# A minibinder against a TfoX/Sxy family protein

The surface covered by this binder is a set of strands and their adjoining loops, with a helix at one edge. It offers aromatic rings and methionines, interspersed with basic side chains and exposed backbone. It belongs to a TfoX/Sxy family protein from a Dehalococcoidia bacterium, and the sequence shown may be a single domain of that protein.

Target sequence: MPKARDDYADYIADKLSGLGDVWSRAMFGGYGIFHEGLMFALISDGVLYFKVDDSNREMYEKAGSSKFGHGISYWEVPTEVFEDTARLYEWADISIKIAKAKAKKKKK

Starting binder, 74 residues: MPELTEEQLRRFFRRLFREFVEQLRREGDPALAEIFENFDEDDEVAVGQSLYESHRDNPAWRPHFDRIAAEIAA

The two are predicted to dock like this:
Amino acid sequence: MPKARDDYADYIADKLSGLGDVWSRAMFGGYGIFHEGLMFALISDGVLYFKVDDSNREMYEKAGSSKFGHGISYWEVPTEVFEDTARLYEWADISIKIAKAKAKKKKK
Amino acid sequence: MPELTEEQLRRFFRRLFREFVEQLRREGDPALAEIFENFDEDDEVAVGQSLYESHRDNPAWRPHFDRIAAEIAA
């Protein structure tokens, strides 16, 4: 049986493909997950994290999720959300909107 | 990691990320470096931490970590 970790980024990109234009890229120590060229999720050590700001932080906190390390606005996707495709898409869409809003503030 | 505040940690990881992107441009994969140039601050922090965790036990990287941490803590 192939190790799920080695193909996990491809699996996640496929699982989220219904959002359109979702792709993954290997990065140092993990993978980035992109929508329309903007990173909204990442995978580190086989764990999926979504981008978080003030607008969605509470729902992660209530689910008992953890940050991806110190000073970082990526939080672990809760198991119950990951296993519920409708909720997974809802939470992913929020993270995509956060990434788009931050790109506009960067003024590039 | 020394006792840096959360804001100092964000600055540390962003600085580490940016120095590594410069190295990619010179020595590795300039196309990937170009993708990284378009990251927002949170993305830079996240990848910078991944870089740190991946290389924290590597003696070749230790002087870079120590220098950046000292500059941030000053």

Three binder helices face this surface. The first reaches target His70, Gly71 and Phe28, while the second covers target Arg25, Met27 and Phe28. The third helix and the loop leading into it meet target Met39, Lys51, Tyr74 and Lys102, among others.

All structures and effects here are computed, so each verdict reflects a predicted interface and no assay. Every design is made from, and compared with, the best one so far, called the template. Mutations always refer to the binder.

## 1. Leu51Lys

Carrying Leu51Lys, the binder forms a predicted interaction with the target that matches the template's. Leu51, in the third helix, rests against target Phe28, and lysine does the same. Its methylene chain can probably stand in for leucine against the ring. The template is unchanged.

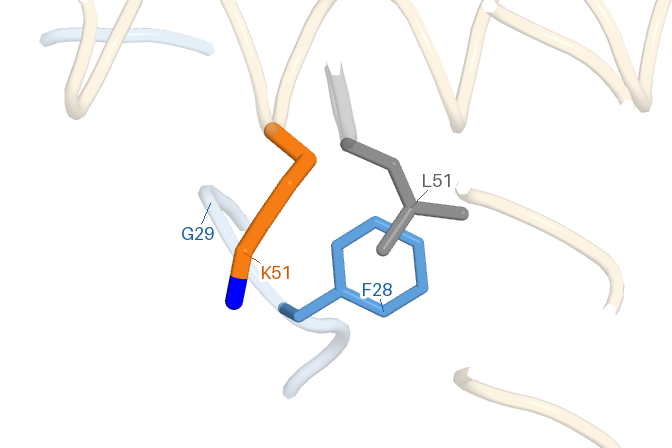
Leu51Lys beside target Phe28 and Gly29, with the old side chain in gray, the new one in orange and target residues in blue. In every panel, a dashed line is a polar contact in that particular model; only those that persist from model to model count as bonds in the text.

## 2. Glu6Val + Ala46Arg

Glu6Val + Ala46Arg is expected to weaken the complex, and the variant cannot be placed reliably on the target. Glu6, in the first helix, has no lasting contact in the template. Ala46, in the third, grazes target Leu42, Phe68, Ile72 and Tyr74. A long, charged arginine could crowd this largely nonpolar recess, although the effects of the paired mutations cannot be separated. Neither is kept.

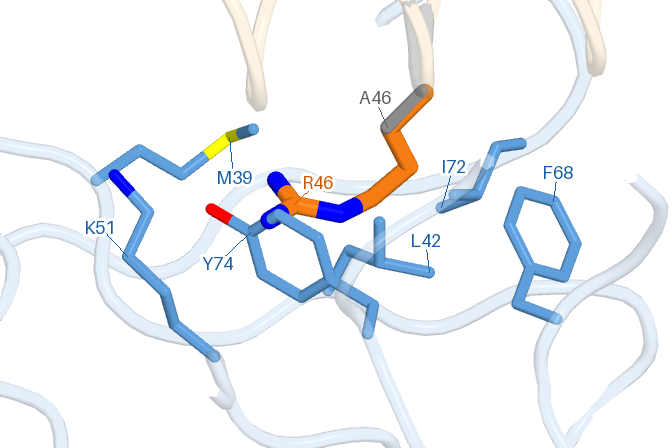
Ala46Arg, with the variant laid onto the template's pose, among target Leu42, Phe68, Ile72 and Tyr74.

## 3. Gln49Met

The Gln49Met variant is predicted to be about as able to bind the target as the template. Gln49, in the third helix, forms a hydrogen bond with the backbone of target His70. Methionine gives this up and lies against target Phe68, Gly69 and Ile72. The new nonpolar contact seems to offset the lost bond, and the template retains glutamine.

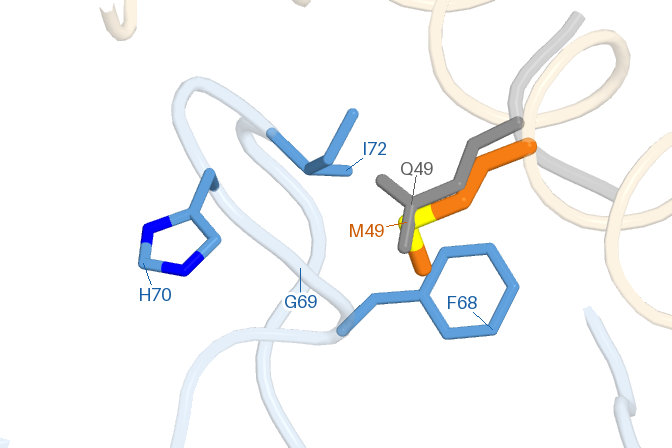
Gln49Met near target Phe68, Gly69, His70 and Ile72.

## 4. Asp40Ser

Asp40Ser appears detrimental to predicted binding. Asp40, in the loop before the third helix, forms a salt bridge with target Lys51 and touches target Lys102. With serine, the model finds no dependable arrangement of the complex. A small, neutral side chain presumably cannot replace a carboxylate among these lysines, and aspartate stays.

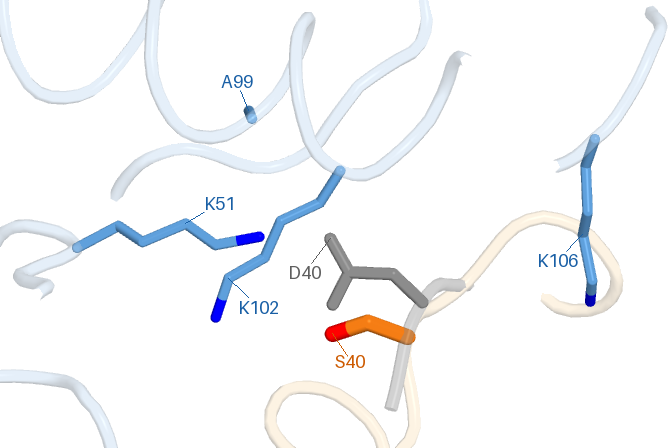
Asp40Ser with target Lys51, Lys102 and Lys106.

## 5. Phe36Leu + Asp43Ser

With Phe36Leu + Asp43Ser, the modelled interaction is weaker than the template's, and the binder's placement becomes uncertain. Phe36, in the second helix, covers target Met27 and Phe28. Asp43, in the third, touches target Met39, pairs with the charge of target Lys51 and accepts a hydrogen bond from target Tyr74. Shrinking the hydrophobic side chain or removing the carboxylate could each account for the loss. The pair is discarded.

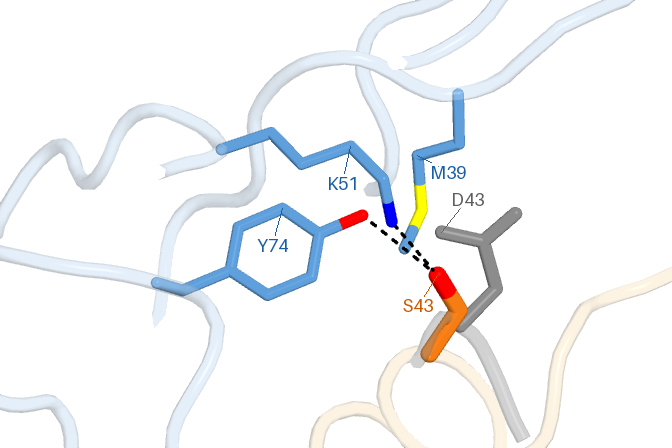
Asp43Ser with target Met39, Lys51 and Tyr74.

## 6. Leu9Ile

Leu9Ile is expected to leave the complex essentially unchanged. Both isomers reach from the first helix to target His70, so this contact seems indifferent to where the side chain branches. The template keeps leucine.

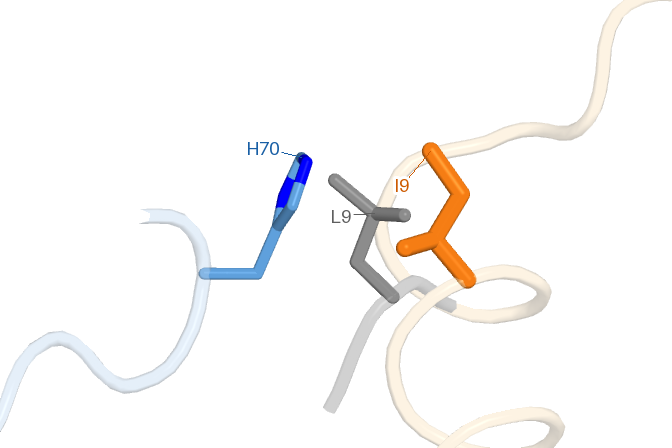
Leu9Ile beside target His70.

## 7. Ala31Glu

The Ala31Glu variant is computed to bind about as well as the template. Neither alanine nor glutamate at this second-helix position makes a persistent contact with the target, so the added charge probably finds no partner. The mutation is not adopted.

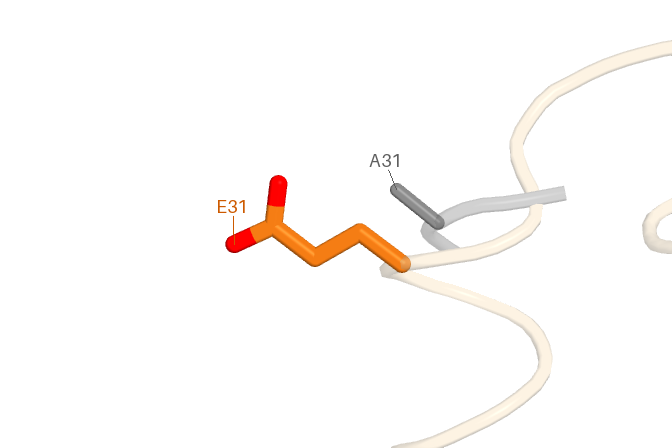
Ala31Glu, with no target residue close enough to be drawn.

## 8. Glu6Gln + Phe39Tyr

Glu6Gln + Phe39Tyr appears highly detrimental to predicted binding, leaving no trustworthy model of the complex. In the template, Glu6 has no steady partner. Phe39, in the loop after the second helix, nestles against target Met27, Phe34 and Met39, and its backbone forms a hydrogen bond with target Lys106. A tyrosine hydroxyl could be costly to bury among those nonpolar side chains, though a contribution from Glu6Gln cannot be excluded. Both mutations are dropped.

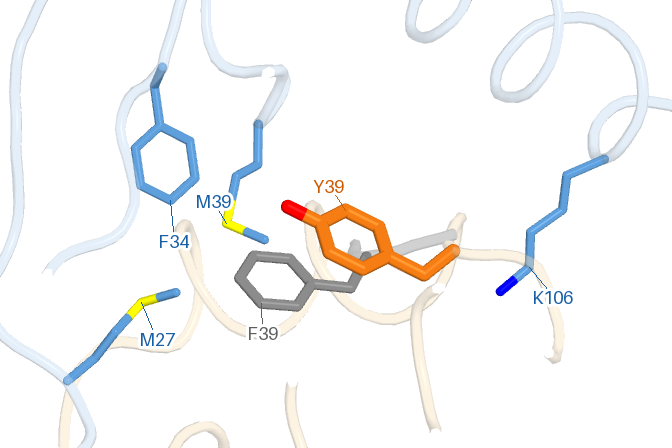
Phe39Tyr with target Met27, Phe34, Met39 and Lys106.

## 9. Ser50Val

Carrying Ser50Val, the binder forms a predicted interaction that is stronger than the template's. Ser50, in the third helix, forms a hydrogen bond with the backbone of target Phe28, whereas valine leans on target Phe68. Nearby, binder Val47 gains contact with target Met39, and binder Gln49 with target Phe68. Nonpolar contact in this aromatic neighborhood is apparently worth more than the hydroxyl's bond. This design becomes the template.

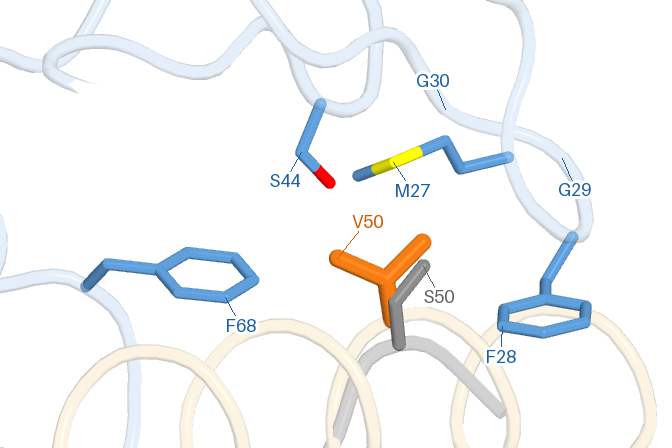
Ser50Val near target Phe28, Gly29 and Phe68.

## 10. Asp43Ile

Asp43Ile is expected to weaken the complex greatly, and no convincing bound arrangement emerges. Isoleucine might suit target Met39, but it can make neither the salt bridge to target Lys51 nor the hydrogen bond to target Tyr74. Together with the earlier design containing Asp43Ser, this suggests that the site needs the carboxylate. Asp43 is retained.

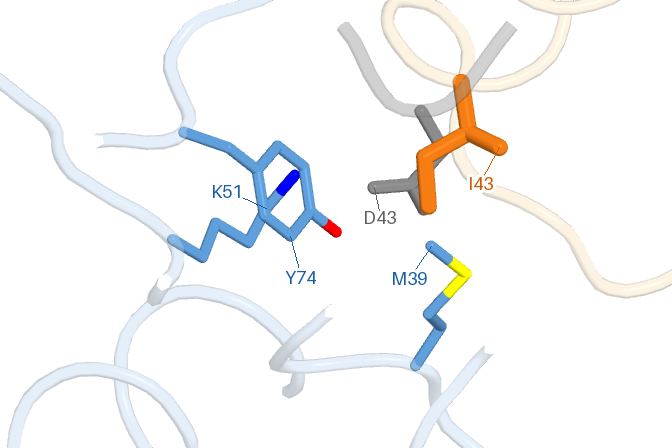
Asp43Ile with target Met39, Lys51 and Tyr74.

## 11. Leu51Asn

The Leu51Asn variant is predicted to be roughly as able to bind as the template. Asparagine still touches target Phe28, while elsewhere binder Asp29 loses its salt bridge with target Arg25. Since lysine is also tolerated, position 51 seems to ask little of its side chain. Leucine remains.

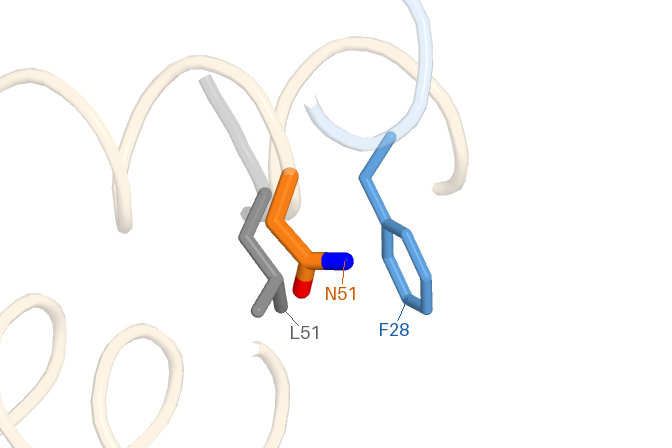
Leu51Asn beside target Phe28.

## 12. Glu37Asp

Glu37Asp appears inconsequential for predicted binding. This second-helix residue forms a hydrogen bond with target Lys106 through its backbone, and the bond survives the shortening. Elsewhere, the salt bridge with target Lys102 passes from binder Asp42 to Asp40. Binder Arg10 gains a hydrogen bond to the backbone of target His70, and binder Asn38 touches target Leu38. These shifts bring no clear net gain, so the template stands.

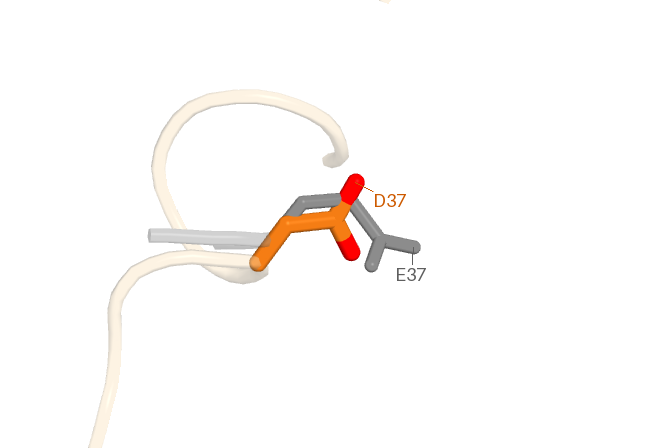
Glu37Asp, with no target residue near enough to be shown.

## 13. Glu37Ala

With Glu37Ala, the modelled interaction is on a par with the template's. The backbone hydrogen bond to target Lys106 persists even without the acidic group, as is reasonable for a contact made by main-chain atoms. The mutation is not carried forward.

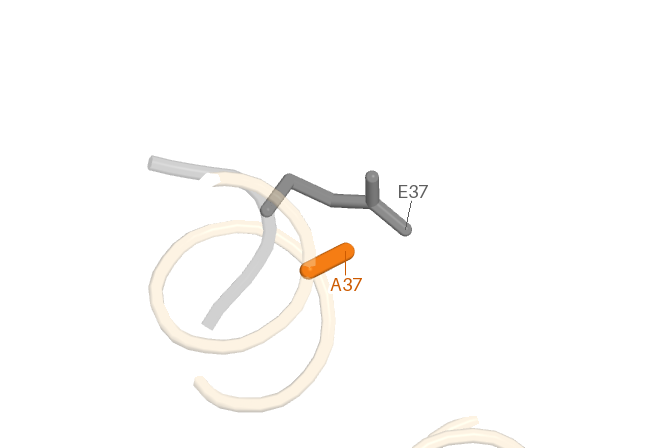
Glu37Ala, shown without target residues because none lies close enough.

## 14. Asp42Gly + Gln49Glu

Asp42Gly + Gln49Glu is expected to strengthen the complex. In the template, Asp42 of the third helix touches and forms a hydrogen bond with target Ser73, and it makes a salt bridge with target Lys102. Glycine only brushes target Ser73 and Tyr74. Glu49 preserves glutamine's hydrogen bond to the backbone of target His70, while its other contacts shift from target Phe68 and Gly69 to Gly69 and His70. Binder Val50 also reaches target Gly29.

Glycine may let the helix settle more comfortably, or glutamate may suit the histidine loop better, but neither mutation is tested alone. Both enter the template.

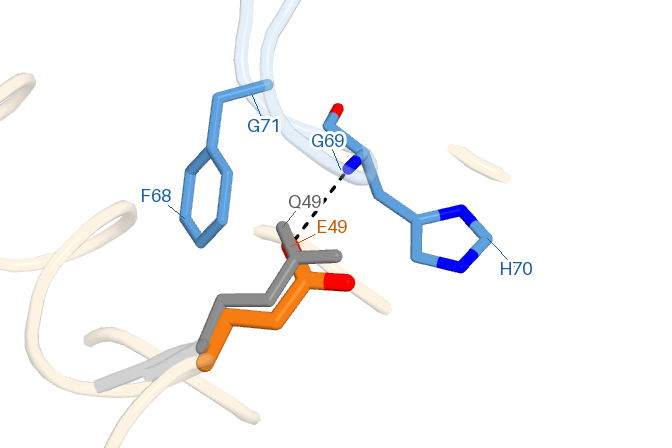
Gln49Glu along target Phe68, Gly69, His70 and Gly71.

## 15. Phe17Leu

The Phe17Leu variant is predicted to be better able to bind the target. Phe17, in the first helix, makes no steady contact, yet the smaller leucine reaches target Phe28. Binder Glu6 also comes to rest against target His70. Leucine may fit where a rigid ring cannot, allowing the helix to lie more snugly on the target. This design is the new template.

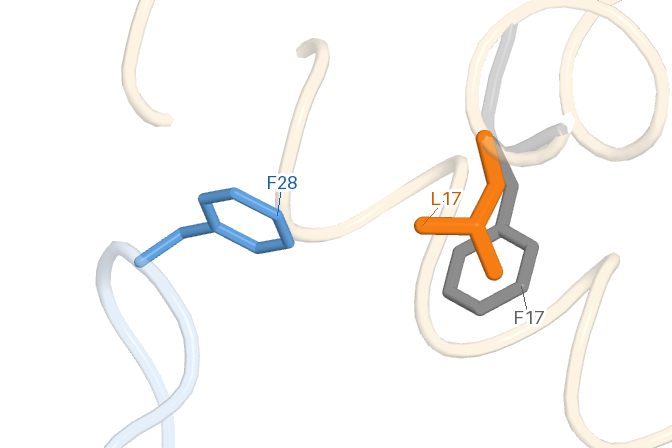
Phe17Leu beside target Phe28.

## 16. Asp40Tyr

Asp40Tyr appears severely detrimental to predicted binding. Tyrosine keeps the contact with target Lys102 but loses the salt bridge with target Lys51. Binder Asp43 moves against target Tyr74 and away from target Met39, and binder Arg10 loses its contact with target Gly71. Small serine and large tyrosine both fare poorly here, which points to the missing charge as the common cause. The template keeps Asp40.

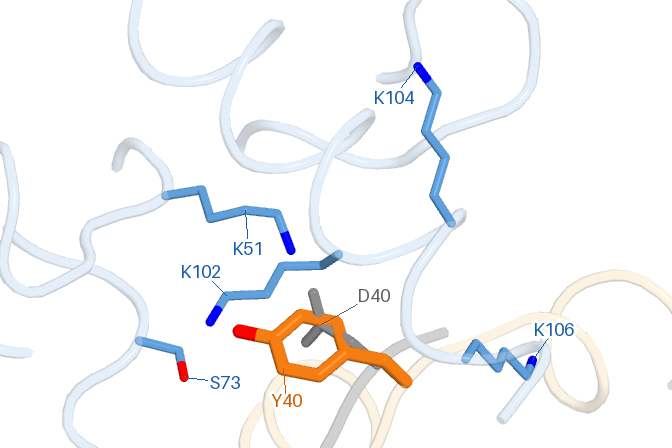
Asp40Tyr with target Lys51, Ser73, Lys102 and Lys106.

## 17. Leu9Phe + Val47Met

Carrying Leu9Phe + Val47Met, the binder forms a predicted interaction comparable to the template's. Phe9 meets target His70 as leucine does, and Met47, in the third helix, keeps valine's contacts with target Met27, Phe28 and Met39. Binder Leu32 slips off target Arg25, and binder Val50 off target Gly29. The larger side chains seem to be accommodated without finding new partners, and neither is adopted.

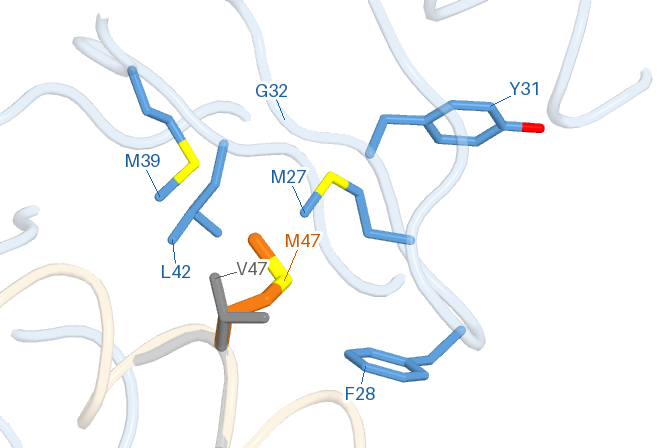
Val47Met with target Met27, Phe28 and Met39.

## 18. Leu9Val + Gly42Lys

Leu9Val + Gly42Lys is expected to weaken the complex substantially. Val9 still touches target His70, and Lys42 lies against target Ser73, which glycine only skims. Binder Glu6 loses both its hydrogen bond and its close contact with target His70, and binder Arg10 no longer rests on that residue. Binder Glu49 gains a hydrogen bond to it.

A shorter side chain at position 9 may loosen the first helix, or lysine at 42 may be repelled by the target's nearby lysines. The design does not distinguish these possibilities, and both mutations are set aside.

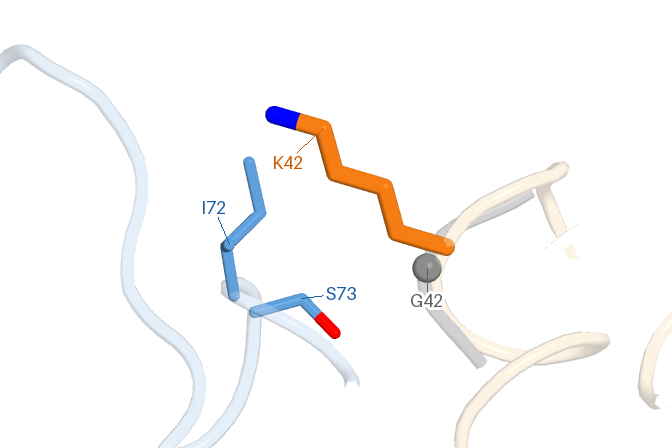
Gly42Lys beside target Ile72 and Ser73.

## 19. Ala31Glu

On the current template, the Ala31Glu variant is computed to bind about equally well. Position 31 again has no lasting partner with either side chain. Binder Phe39 loses its contact with target Met27, at no evident cost, and the template is unchanged.

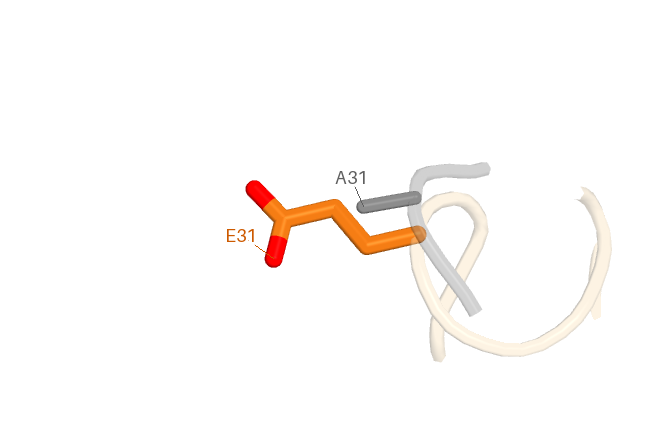
Ala31Glu, with no target residue within drawing range.

## The resulting binder

The best design overall is design 15, which carries Phe17Leu + Asp42Gly + Gln49Glu + Ser50Val. Its interface is modelled with confidence, and it is predicted to bind far better than the starting binder.

Final sequence: MPELTEEQLRRFFRRLLREFVEQLRREGDPALAEIFENFDEGDEVAVGEVLYESHRDNPAWRPHFDRIAAEIAA

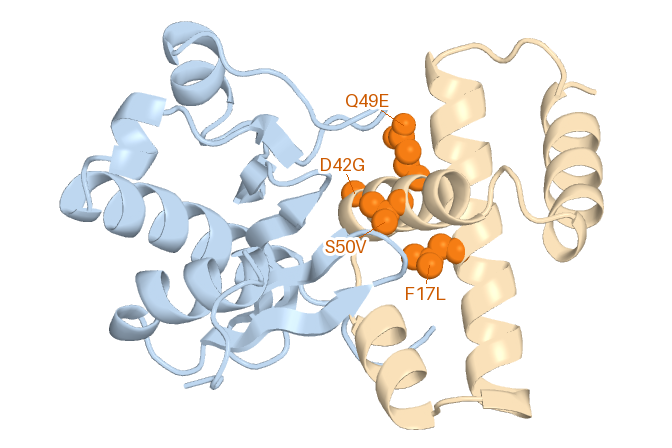
The whole final complex, with the target in pale blue, the binder in pale orange and the side chains that differ from the start as orange spheres.

## What the target wants from a binder

The predictions favor carboxylates at binder positions 40 and 43. Both pair with target Lys51, and Asp43 also forms a hydrogen bond with target Tyr74. Every design that removes either one fares worse.

Beside these charges, the models favor nonpolar cover for target Met27, Phe28, Phe34, Met39 and Phe68. Binder Phe20, Phe36, Phe39 and Val47 supply much of it, and the modest aliphatic side chains of Leu17 and Val50 each improve predicted binding. Position 46 is probably best kept small and position 39 free of a hydroxyl, although both inferences rest on paired mutations.

Target His70 is enclosed by binder Glu6, Leu9, Arg10, Phe13 and Glu49. Position 9 accepts leucine, isoleucine or, alongside Met47, phenylalanine. Gly42 and Glu49 are favored together, whereas Val9 with Lys42 is a combination to avoid. Positions 31, 37 and 51 tolerate every substitution tried, so the predictions leave the most freedom there.